The target is SycN, a type III secretion chaperone from Bordetella: MNTADRALHQFGQDIGIEGLAFGPSGSASLALSNGRRLGVECVAGAALVHLAQRVERDAASVLLAAWKRAHGQRGSAASIQTSLWSEGSEDWIVAQTRLPERSLDAAALRLAVLGLTNWLDRLEA

The starting design was an 84-residue minibinder: MRESLEDFVRRLLEEMAPFFTVDVERAIDALRRVMSSGGRIRRARIWLFDERRNTWLLLNIVFEPDGDGGFRLIRIWRETFPAQ

This is the structural model for those sequences.
């Protein structure tokens, strides 16, 4: 079991999810009780952590608000990337951050998810 | 998404234009050229310049034909590159 597998498994246990693991494509996803979706994807040298939220209003306005906010940000919040993903008839605003593999553990995942959660919460305010 | 992909992108670029240097009509013409290209999954790239931060912003738009002669968005995101 590599570093990313251990981190994800422990993170799952910390939040009450048994056996959270990467699938064959190197990704894992989780539907949260608030309707958001959490995803973790292994890439070379890093894990990409994203939190997606269904857009219930004009998608262009939401995306623009996210990018205007990011444009004004400093420090670690400026590293959060935002995108719009469309699946079927649904649009999702996606906030993403990158965790270097060398610092990847369950605590780093929890902090990343907290940061993404706070980002999306403030976007909807 | 109710509006056409072109209308969506135009509106987004017009809202970004006060903050970035972009020729909206030239960018839309580039999008149309990608819409006329072959293949199912298509990717348009639109460059904007952020004079305040002295950085280039690359807007990425991935889309596909919708079966009705139009196009539907798959993903849209941005990348930033510092200028020299």
């Amino acid at each position: 079991m590599n570093t990313a597998d251990r981190a994800l498994h422990q993170f799952g246990q910390d939040i009450g999810i048994e056996g959270l693991a990467f699938g064959p494509s190197g990704s894992a996803s989780l539907a949260l009780s608030n309707g958001r979706r959490l995803g973790v994807e292994c890439v070379a040298g890093a894990a990409l952590v994203h939190l997606a939220q269904r857009v219930e209003r004009d998608a262009a306005s939401v995306l623009l608000a996210a990018w205007k906010r990011a444009h004004g940000q400093r420090g670690s919040a400026a590293s959060i990337q935002t995108s719009l993903w469309s699946e079927g008839s649904e649009d999702w605003i996606v906030a993403q951050t990158r965790l270097p593999e060398r610092s990847l553990d369950a605590a780093a995942l929890r902090l990343a998810v907290l940061g993404l959660t706070n980002w999306l919460d403030r976007l909807e305010a | 998404m109710r509006e056409s992909l072109e209308d969506f992108v135009r509106r987004l670029l017009e809202e970004m234009a006060p903050f970035f240097t972009v020729d909206v009509e030239r960018a839309i013409d580039a999008l149309r050229r990608v819409m006329s290209s072959g293949g199912r999954i298509r990717r348009a790239r639109i460059w904007l310049f952020d004079e305040r931060r002295n950085t280039w912003l690359l807007l990425n738009i991935v889309f596909e034909p919708d079966g009705d002669g139009g196009f539907r968005l798959i993903r849209i995101w941005r990348e930033t590159f510092p200028a020299q």

The site on SycN had two parts: a helix presenting Ala59, Ala60, Leu63, Leu64, Trp67, Lys68 and His71, and a strand that included Ser83 through Ser86. The binder laid its first helix against the former and paired its third strand with the latter. Every structure and effect on binding described here is a computed, presumably reasonable guess, and none was measured. Mutations were always made in the binder, and the residues named as their contacts belong to the target.

The first step changed methionine 1 to phenylalanine, phenylalanine 8 to tyrosine and arginine 52 to glutamate. Met1 had grazed Asp91, Phe8 in the first helix had rested on Ala59 and Ala60, and the loop residue Arg52 had no regular partner. With these installed, the binder was predicted to be far inferior. It could not be placed reliably on the target. A hydroxyl may be unwelcome beside two small nonpolar alanines, though any of the mutations could have contributed.

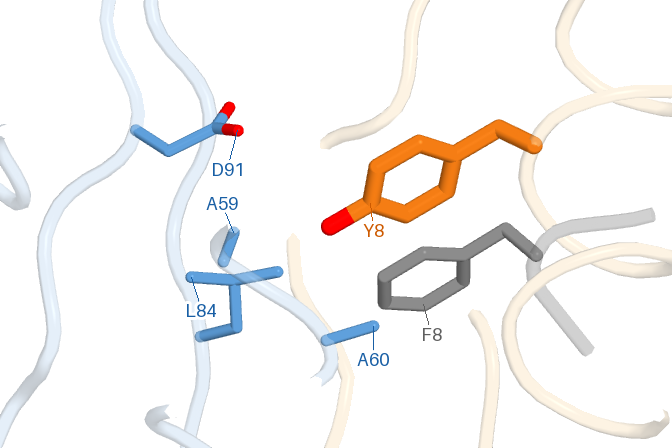
Phenylalanine 8 (old side chain, gray) to tyrosine (new, orange), with target residues Ala59, Ala60, Leu84 and Asp91 in blue. Here and below, any dashes link polar atoms that lie close in one sampled model; a bond that most other predictions lack is treated as absent in the text.

Step two changed leucine 12 to isoleucine and arginine 53 to tyrosine. Leu12 had reached from the first helix to Leu64 and Trp67, while Arg53, in a loop, lay against His71 and hydrogen-bonded to its backbone. The variant showed a predicted affinity gain and became the running best. Ile12 now touched Ala60 and Leu64, and Tyr53 stayed on His71 without the hydrogen bond. Isoleucine branches closer to the backbone, which may suit the surface around Ala60, but its effect was not isolated.

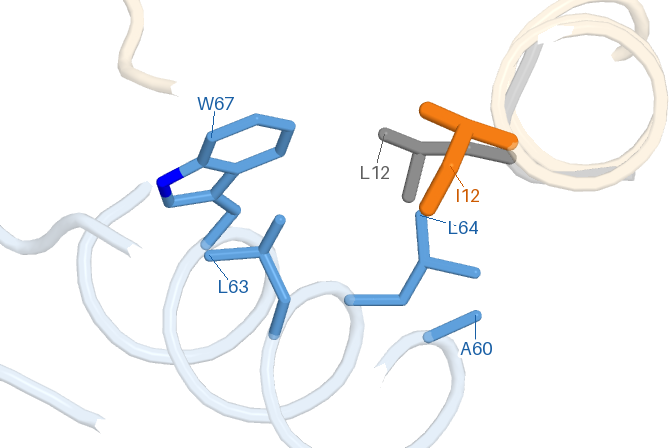
Leucine 12 to isoleucine, with the target's Ala60, Leu63, Leu64 and Trp67.

Next came tyrosine 53 to threonine and isoleucine 76 to tyrosine. Tyr53 had leaned on His71. Ile76, in the third strand, had nestled among Leu63, Trp67 and Leu84, sharing a backbone hydrogen bond with Leu84. The model said the pair greatly weakened the interface. No dependable bound arrangement emerged, perhaps because a long ring with a polar tip fitted that hydrophobic cluster poorly.

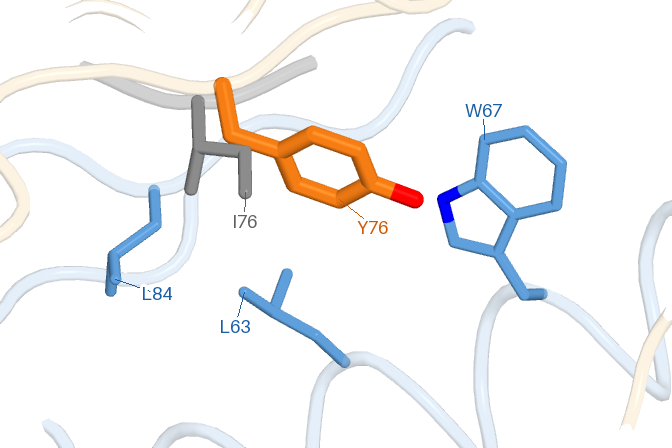
Isoleucine 76 to tyrosine, with the target's Leu63, Trp67 and Leu84.

Step four changed glutamate 15 to aspartate and isoleucine 74 to valine. Glu15, in the first helix, had touched Leu64, and Ile74 had paired backbone to backbone with Ser86. Against the running best, predicted binding was about unchanged, and neither mutation was kept. Asp15 held on to Leu64 and added a salt bridge to Lys68, without evident net benefit. Val74 preserved the strand pairing, which does not directly involve the side chain.

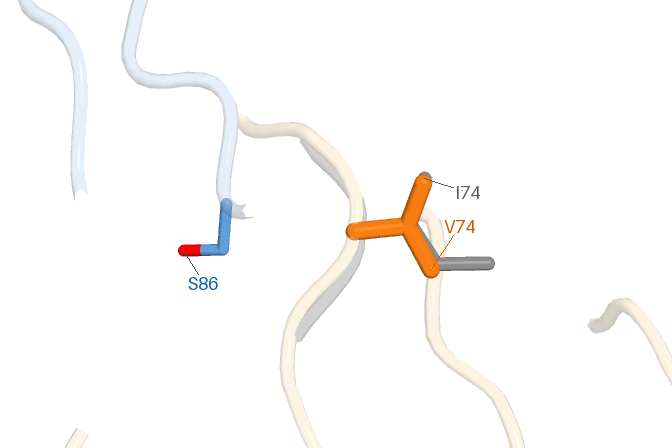
Isoleucine 74 to valine, beside the target's Ser86.

Step five combined arginine 32 to glutamate, tyrosine 53 to histidine and arginine 78 to proline. Arg32, in the second helix, had no lasting contact, and Tyr53 lay on His71. Arg78, in the third strand, lay along Trp67 and hydrogen-bonded to its backbone. With these installed, the binder was expected to be inferior. Glu32 remained uninvolved, His53 only brushed His71, and Pro78 touched Trp67 without the hydrogen bond. The binder's Phe19 picked up Lys68, but its Ile76 lost Leu63. Proline cannot donate a hydrogen bond and may also have distorted the strand.

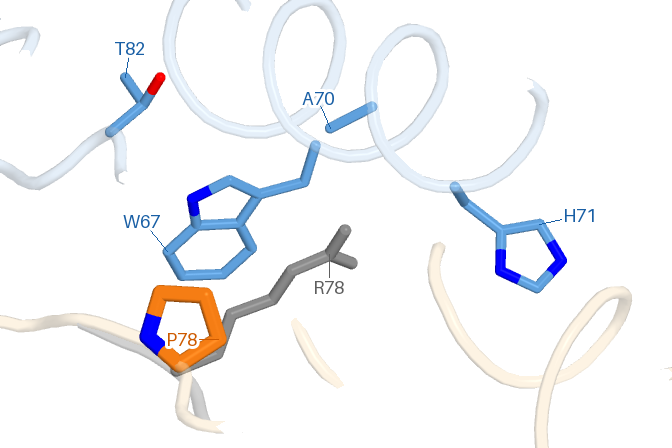
Arginine 78 to proline, with the target's Trp67, Ala70, His71 and Thr82.

Step six changed proline 18 to lysine and phenylalanine 19 to leucine, both in the first helix. Neither consistently touched the target in the running best. The result was a predicted gain in affinity, and both were carried forward. The new residues made no consistent contact either, so their contacts do not explain it. Removing a proline may have steadied the helix.

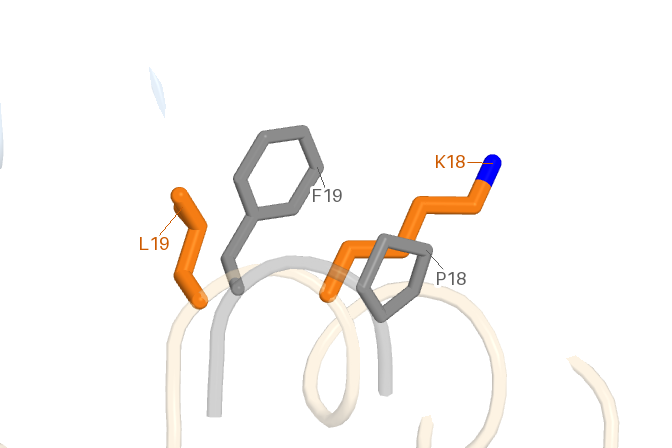
Proline 18 to lysine and phenylalanine 19 to leucine, with no target residue close enough to draw.

Then came isoleucine 12 to valine and arginine 75 to asparagine. Ile12 had covered Ala60 and Leu64, and Arg75, in the third strand, had lain against Trp85. According to the model, the interface weakened sharply. Val12 only skimmed Ala60, Leu64 and Trp67, whereas Asn75 kept Trp85 and added a hydrogen bond to it. Valine, one carbon smaller, may have left the helices too loosely packed.

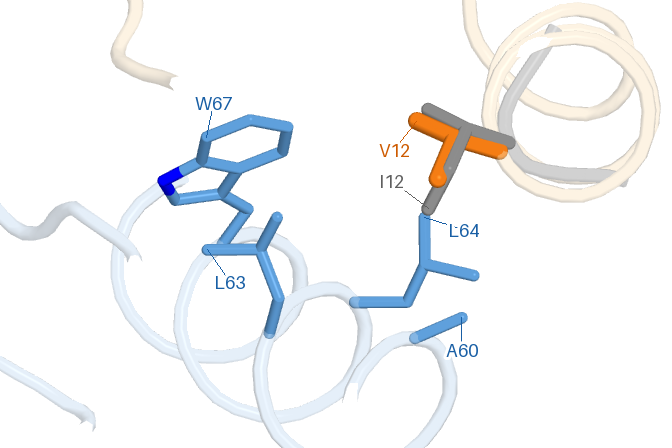
Isoleucine 12 to valine, with the target's Ala60, Leu63, Leu64 and Trp67.

Step eight changed isoleucine 74 to tyrosine and tryptophan 77 to glutamine. Ile74 had bonded to the backbone of Ser86, and Trp77 had rested on Ser83. The pair was predicted to make a poorer binder than the running best. Both contacts survived, but the binder's neighboring Leu73 lost touch with Leu84, hinting that the strand sat less snugly.

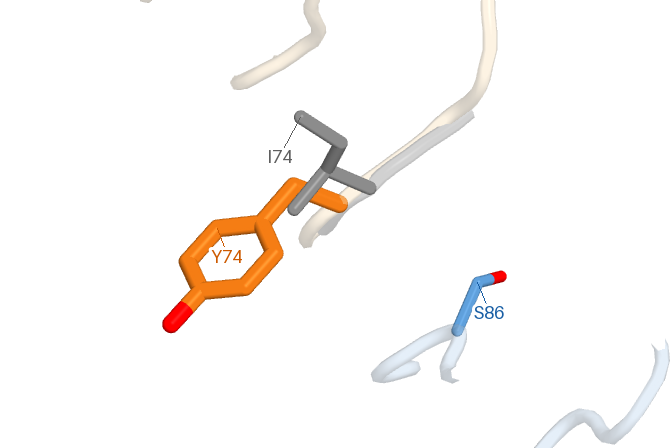
Isoleucine 74 to tyrosine, beside the target's Ser86.

Step nine changed phenylalanine 8 to methionine, arginine 11 to alanine and tyrosine 53 to phenylalanine. Phe8 had sat on Ala60, Arg11 had formed a salt bridge with Asp58, and Tyr53 by now touched both His71 and Arg74. With all three installed, the modelled binder proved far inferior. Met8 still reached Ala60, but the salt bridge was gone and Phe53 hardly met its partners. The binder's Leu19 gained His71, and its Glu3 no longer sat near the like-charged Asp58. Several losses together may have outweighed those benefits.

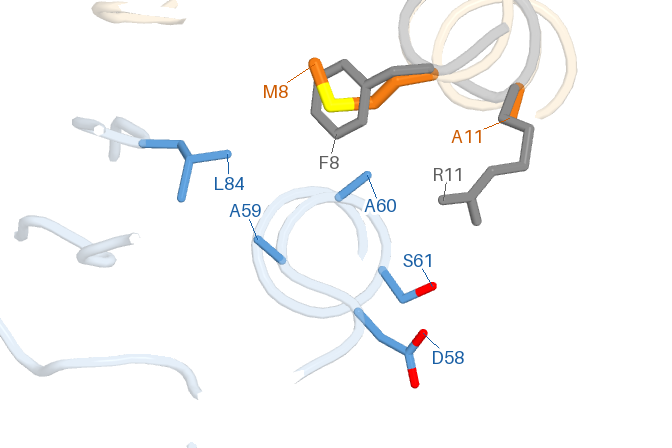
Phenylalanine 8 to methionine and arginine 11 to alanine, with the target's Asp58, Ala59, Ala60 and Leu84.

Step ten paired phenylalanine 8 to serine with arginine 75 to alanine. The old residues had touched Ala60 and Trp85, respectively. The variant showed a large loss of predicted affinity. Ala75 still met Trp85, but Ser8 had no stable partner. Farther off, the binder's Tyr53 lost His71 and its Arg78 lost the hydrogen bond to Trp67, although Leu19 gained His71. Removing two large side chains may have let the whole binder shift.

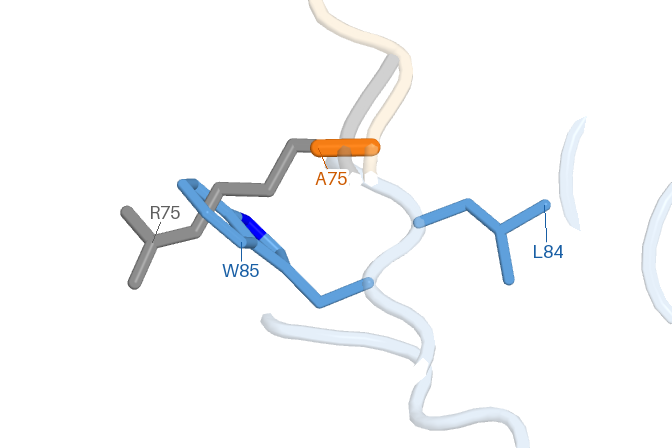
Arginine 75 to alanine, with the target's Leu84 and Trp85.

Step eleven changed glutamate 15 to alanine, phenylalanine 20 to leucine and arginine 78 to histidine. Glu15 had touched Leu64, the loop residue Phe20 had touched His71, and Arg78 had held Trp67. The model said these mutations weakened the interface. Ala15 kept its contact, Leu20 scarcely reached His71, and His78 lay on Trp67 without bonding to its backbone. Shorter reach at positions 20 and 78 is a plausible cause.

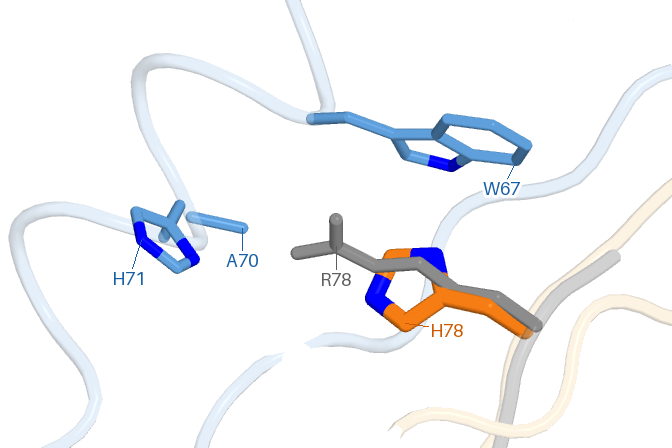
Arginine 78 to histidine, with the target's Trp67, Ala70 and His71.

Next were tyrosine 53 to methionine and, again, isoleucine 74 to valine. Tyr53 had contacted His71 and Arg74, and Ile74 had paired with Ser86. Predicted binding was about level with the running best, which stayed in place. Val74 kept the backbone bond, while Met53 made no lasting contact. This suggests that the tyrosine's contacts were dispensable.

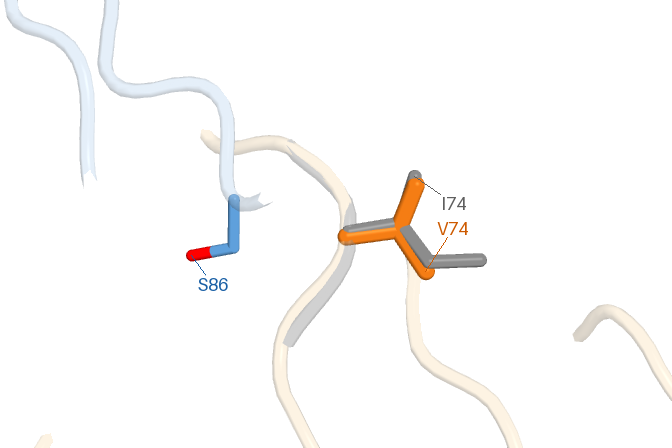
Isoleucine 74 to valine, with the target's Ser86.

Step thirteen changed methionine 16 to leucine, tyrosine 53 to aspartate and isoleucine 76 to tryptophan. Met16 had reached Trp67 from the first helix, Tyr53 had met His71 and Arg74, and Ile76 had sat among Leu63, Trp67 and Leu84. With these installed, the binder was computed to be inferior. Leu16 touched Leu64 as well as Trp67, and Asp53 disengaged. Trp76 kept its backbone bond to Leu84 but stopped packing against it. The binder's Leu19 gained Lys68, while its Arg78 lost the bond to Trp67. The bulky indole may have nudged the strand out of position.

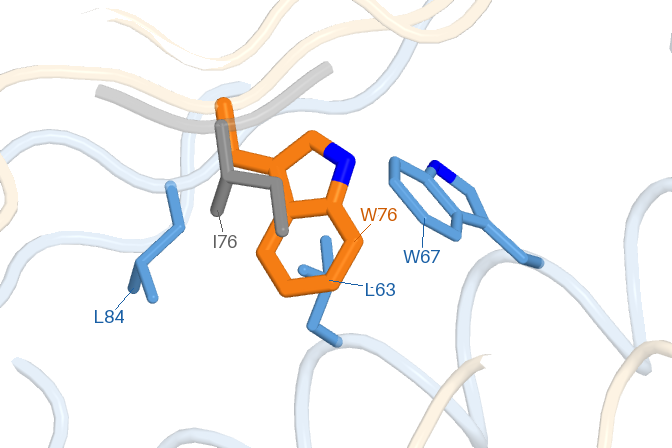
Isoleucine 76 to tryptophan, with the target's Leu63, Trp67 and Leu84.

Step fourteen changed isoleucine 12 back to leucine and arginine 78 to proline. Ile12 had rested on Ala60 and Leu64, and Arg78 on Trp67. Predicted affinity fell steeply. Leu12 added Trp67 to its contacts, and the binder's Asp50 gained a hydrogen bond to His71. But as in step five, Pro78 lacked the bond to Trp67 and the binder's Ile76 lost Leu63. That repeat casts suspicion on proline, although undoing Ile12 may have cost something too.

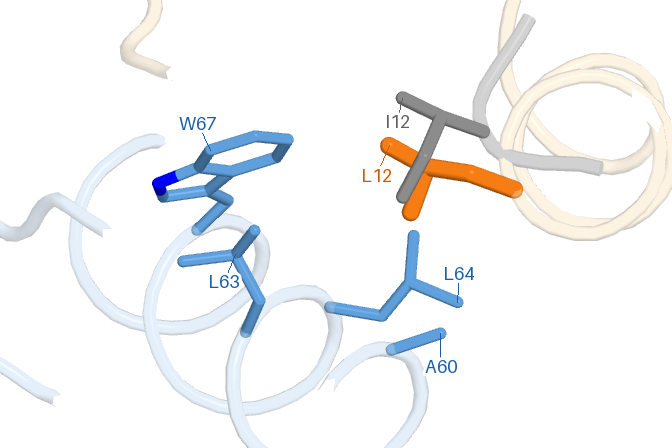
Isoleucine 12 to leucine, with the target's Ala60, Leu63, Leu64 and Trp67.

Step fifteen changed phenylalanine 8 to leucine and isoleucine 12 to alanine. The old residues, a helical turn apart, had shared Ala60, with Ile12 also on Leu64. The model indicated a much weaker interface. It found no convincing way to seat the binder, probably because shrinking both side chains removed too much hydrophobic surface.

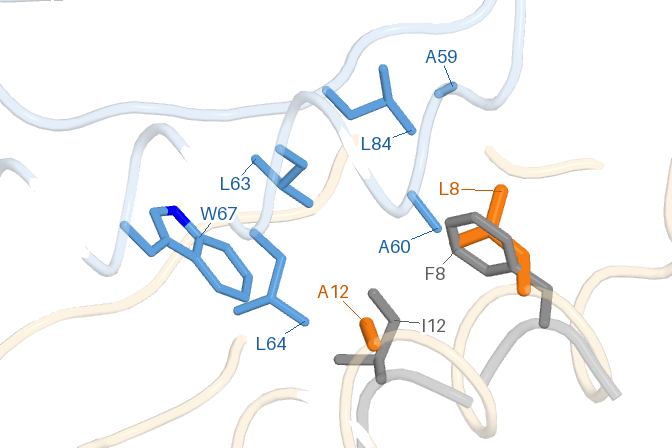
Phenylalanine 8 to leucine and isoleucine 12 to alanine, with the target's Ala59, Ala60, Leu64 and Trp67.

Then came phenylalanine 8 to tyrosine and isoleucine 74 to serine, at positions that had contacted Ala60 and Ser86, respectively. Against the running best, this was predicted to be a far poorer binder. Ser74 kept the backbone bond, but Tyr8 traded Ala60 for Leu84. The added hydroxyl may have displaced the ring, and serine may have supported the strand less well than isoleucine.

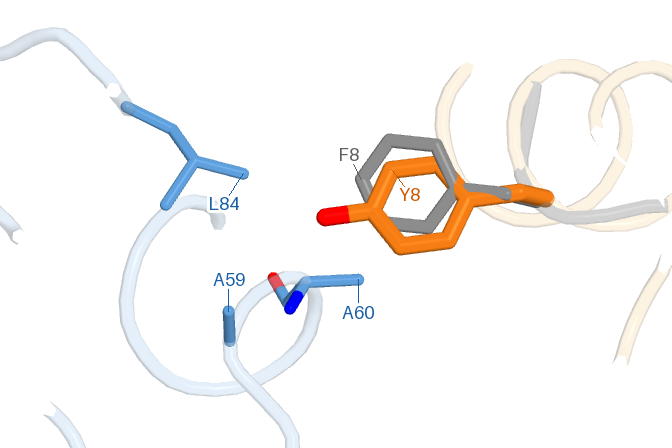
Phenylalanine 8 to tyrosine, with the target's Ala59, Ala60 and Leu84.

Step seventeen changed isoleucine 12 to tyrosine and arginine 75 to phenylalanine. Ile12 had lain on Ala60 and Leu64, and Arg75 on Trp85. With both rings installed, the binder was expected to be far inferior. Its placement was too uncertain to assign contacts, but tyrosine may simply be too large to fit between the helices.

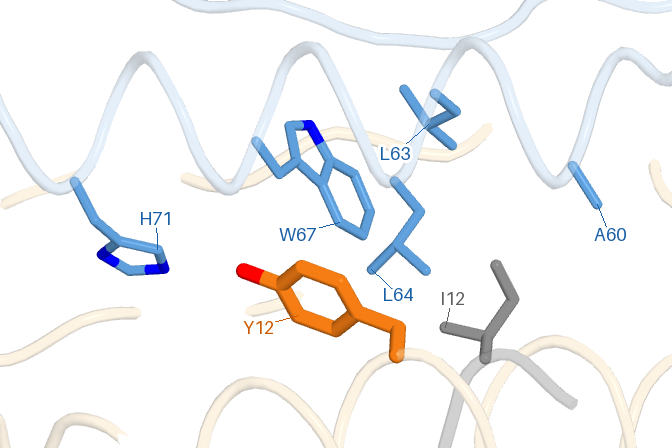
Isoleucine 12 to tyrosine, with the target's Ala60, Leu63, Leu64 and Trp67.

Step eighteen changed arginine 11 to isoleucine, glutamate 15 to aspartate and arginine 52 to glutamate. Arg11 had bridged to Asp58, Glu15 had touched Leu64, and Arg52 had no regular partner. The variant gained predicted affinity and became the running best. Ile11 gave up the salt bridge and lightly touched Ala60 and Leu64, while Asp15 kept Leu64 and bridged to Lys68. Glu52 brushed His71, and the binder's Met1 gained a backbone hydrogen bond to Asp91. A wider hydrophobic face and better charge matching may both have helped, though the same Asp15 bridge had brought no net gain in step four.

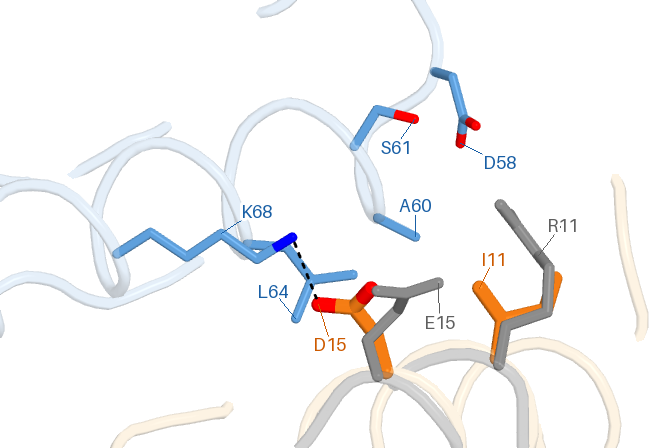
Arginine 11 to isoleucine and glutamate 15 to aspartate, with the target's Asp58, Ala60, Leu64 and Lys68.

That design was the overall best, with a confidently modelled interface and far better predicted binding than the start. It carried Ile11, Ile12, Asp15, Lys18, Leu19, Glu52 and Tyr53 from steps two, six and eighteen: MRESLEDFVRIILEDMAKLFTVDVERAIDALRRVMSSGGRIRRARIWLFDEEYNTWLLLNIVFEPDGDGGFRLIRIWRETFPAQ

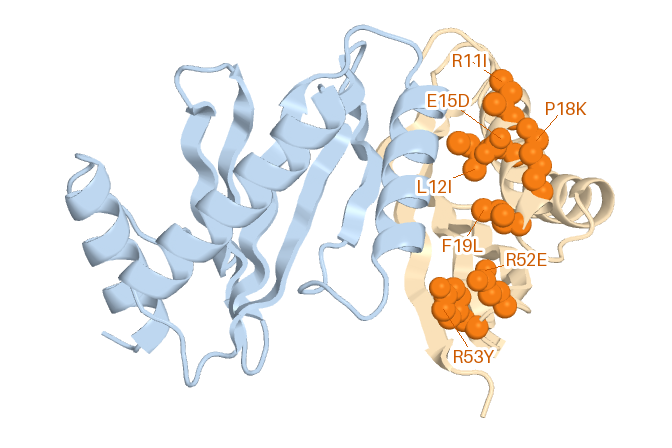
The final complex, with the target pale blue, the binder pale orange and side chains that differ from the start as orange spheres.

Against SycN, the predictions favor a closely fitted hydrophobic helix face beside a paired strand. On the binder's helix, that means phenylalanine at 8 over the target's Ala59, Ala60 and Leu84, isoleucine at 12 against Ala60 and Leu64, and a nonpolar residue such as methionine at 16 on Trp67. On the strand, they favor backbone bonds from 74 and 76 to the target's Ser86 and Leu84, with isoleucine or valine at 74 and a compact isoleucine at 76. Arginine at 78 both covers Trp67 and bonds to its backbone, and the binder's Arg75 and Trp77 complete the strand's contacts with Trp85 and Ser83.

The rim looks more forgiving. Position 53 accepted methionine, position 15 took either acid, and the salt bridge from 11 was not essential. Because mutations always came in groups, each preference is an inference. The predictions argue for avoiding smaller side chains or tyrosine at 8 and 12, large rings at 76, and proline in the pairing strand.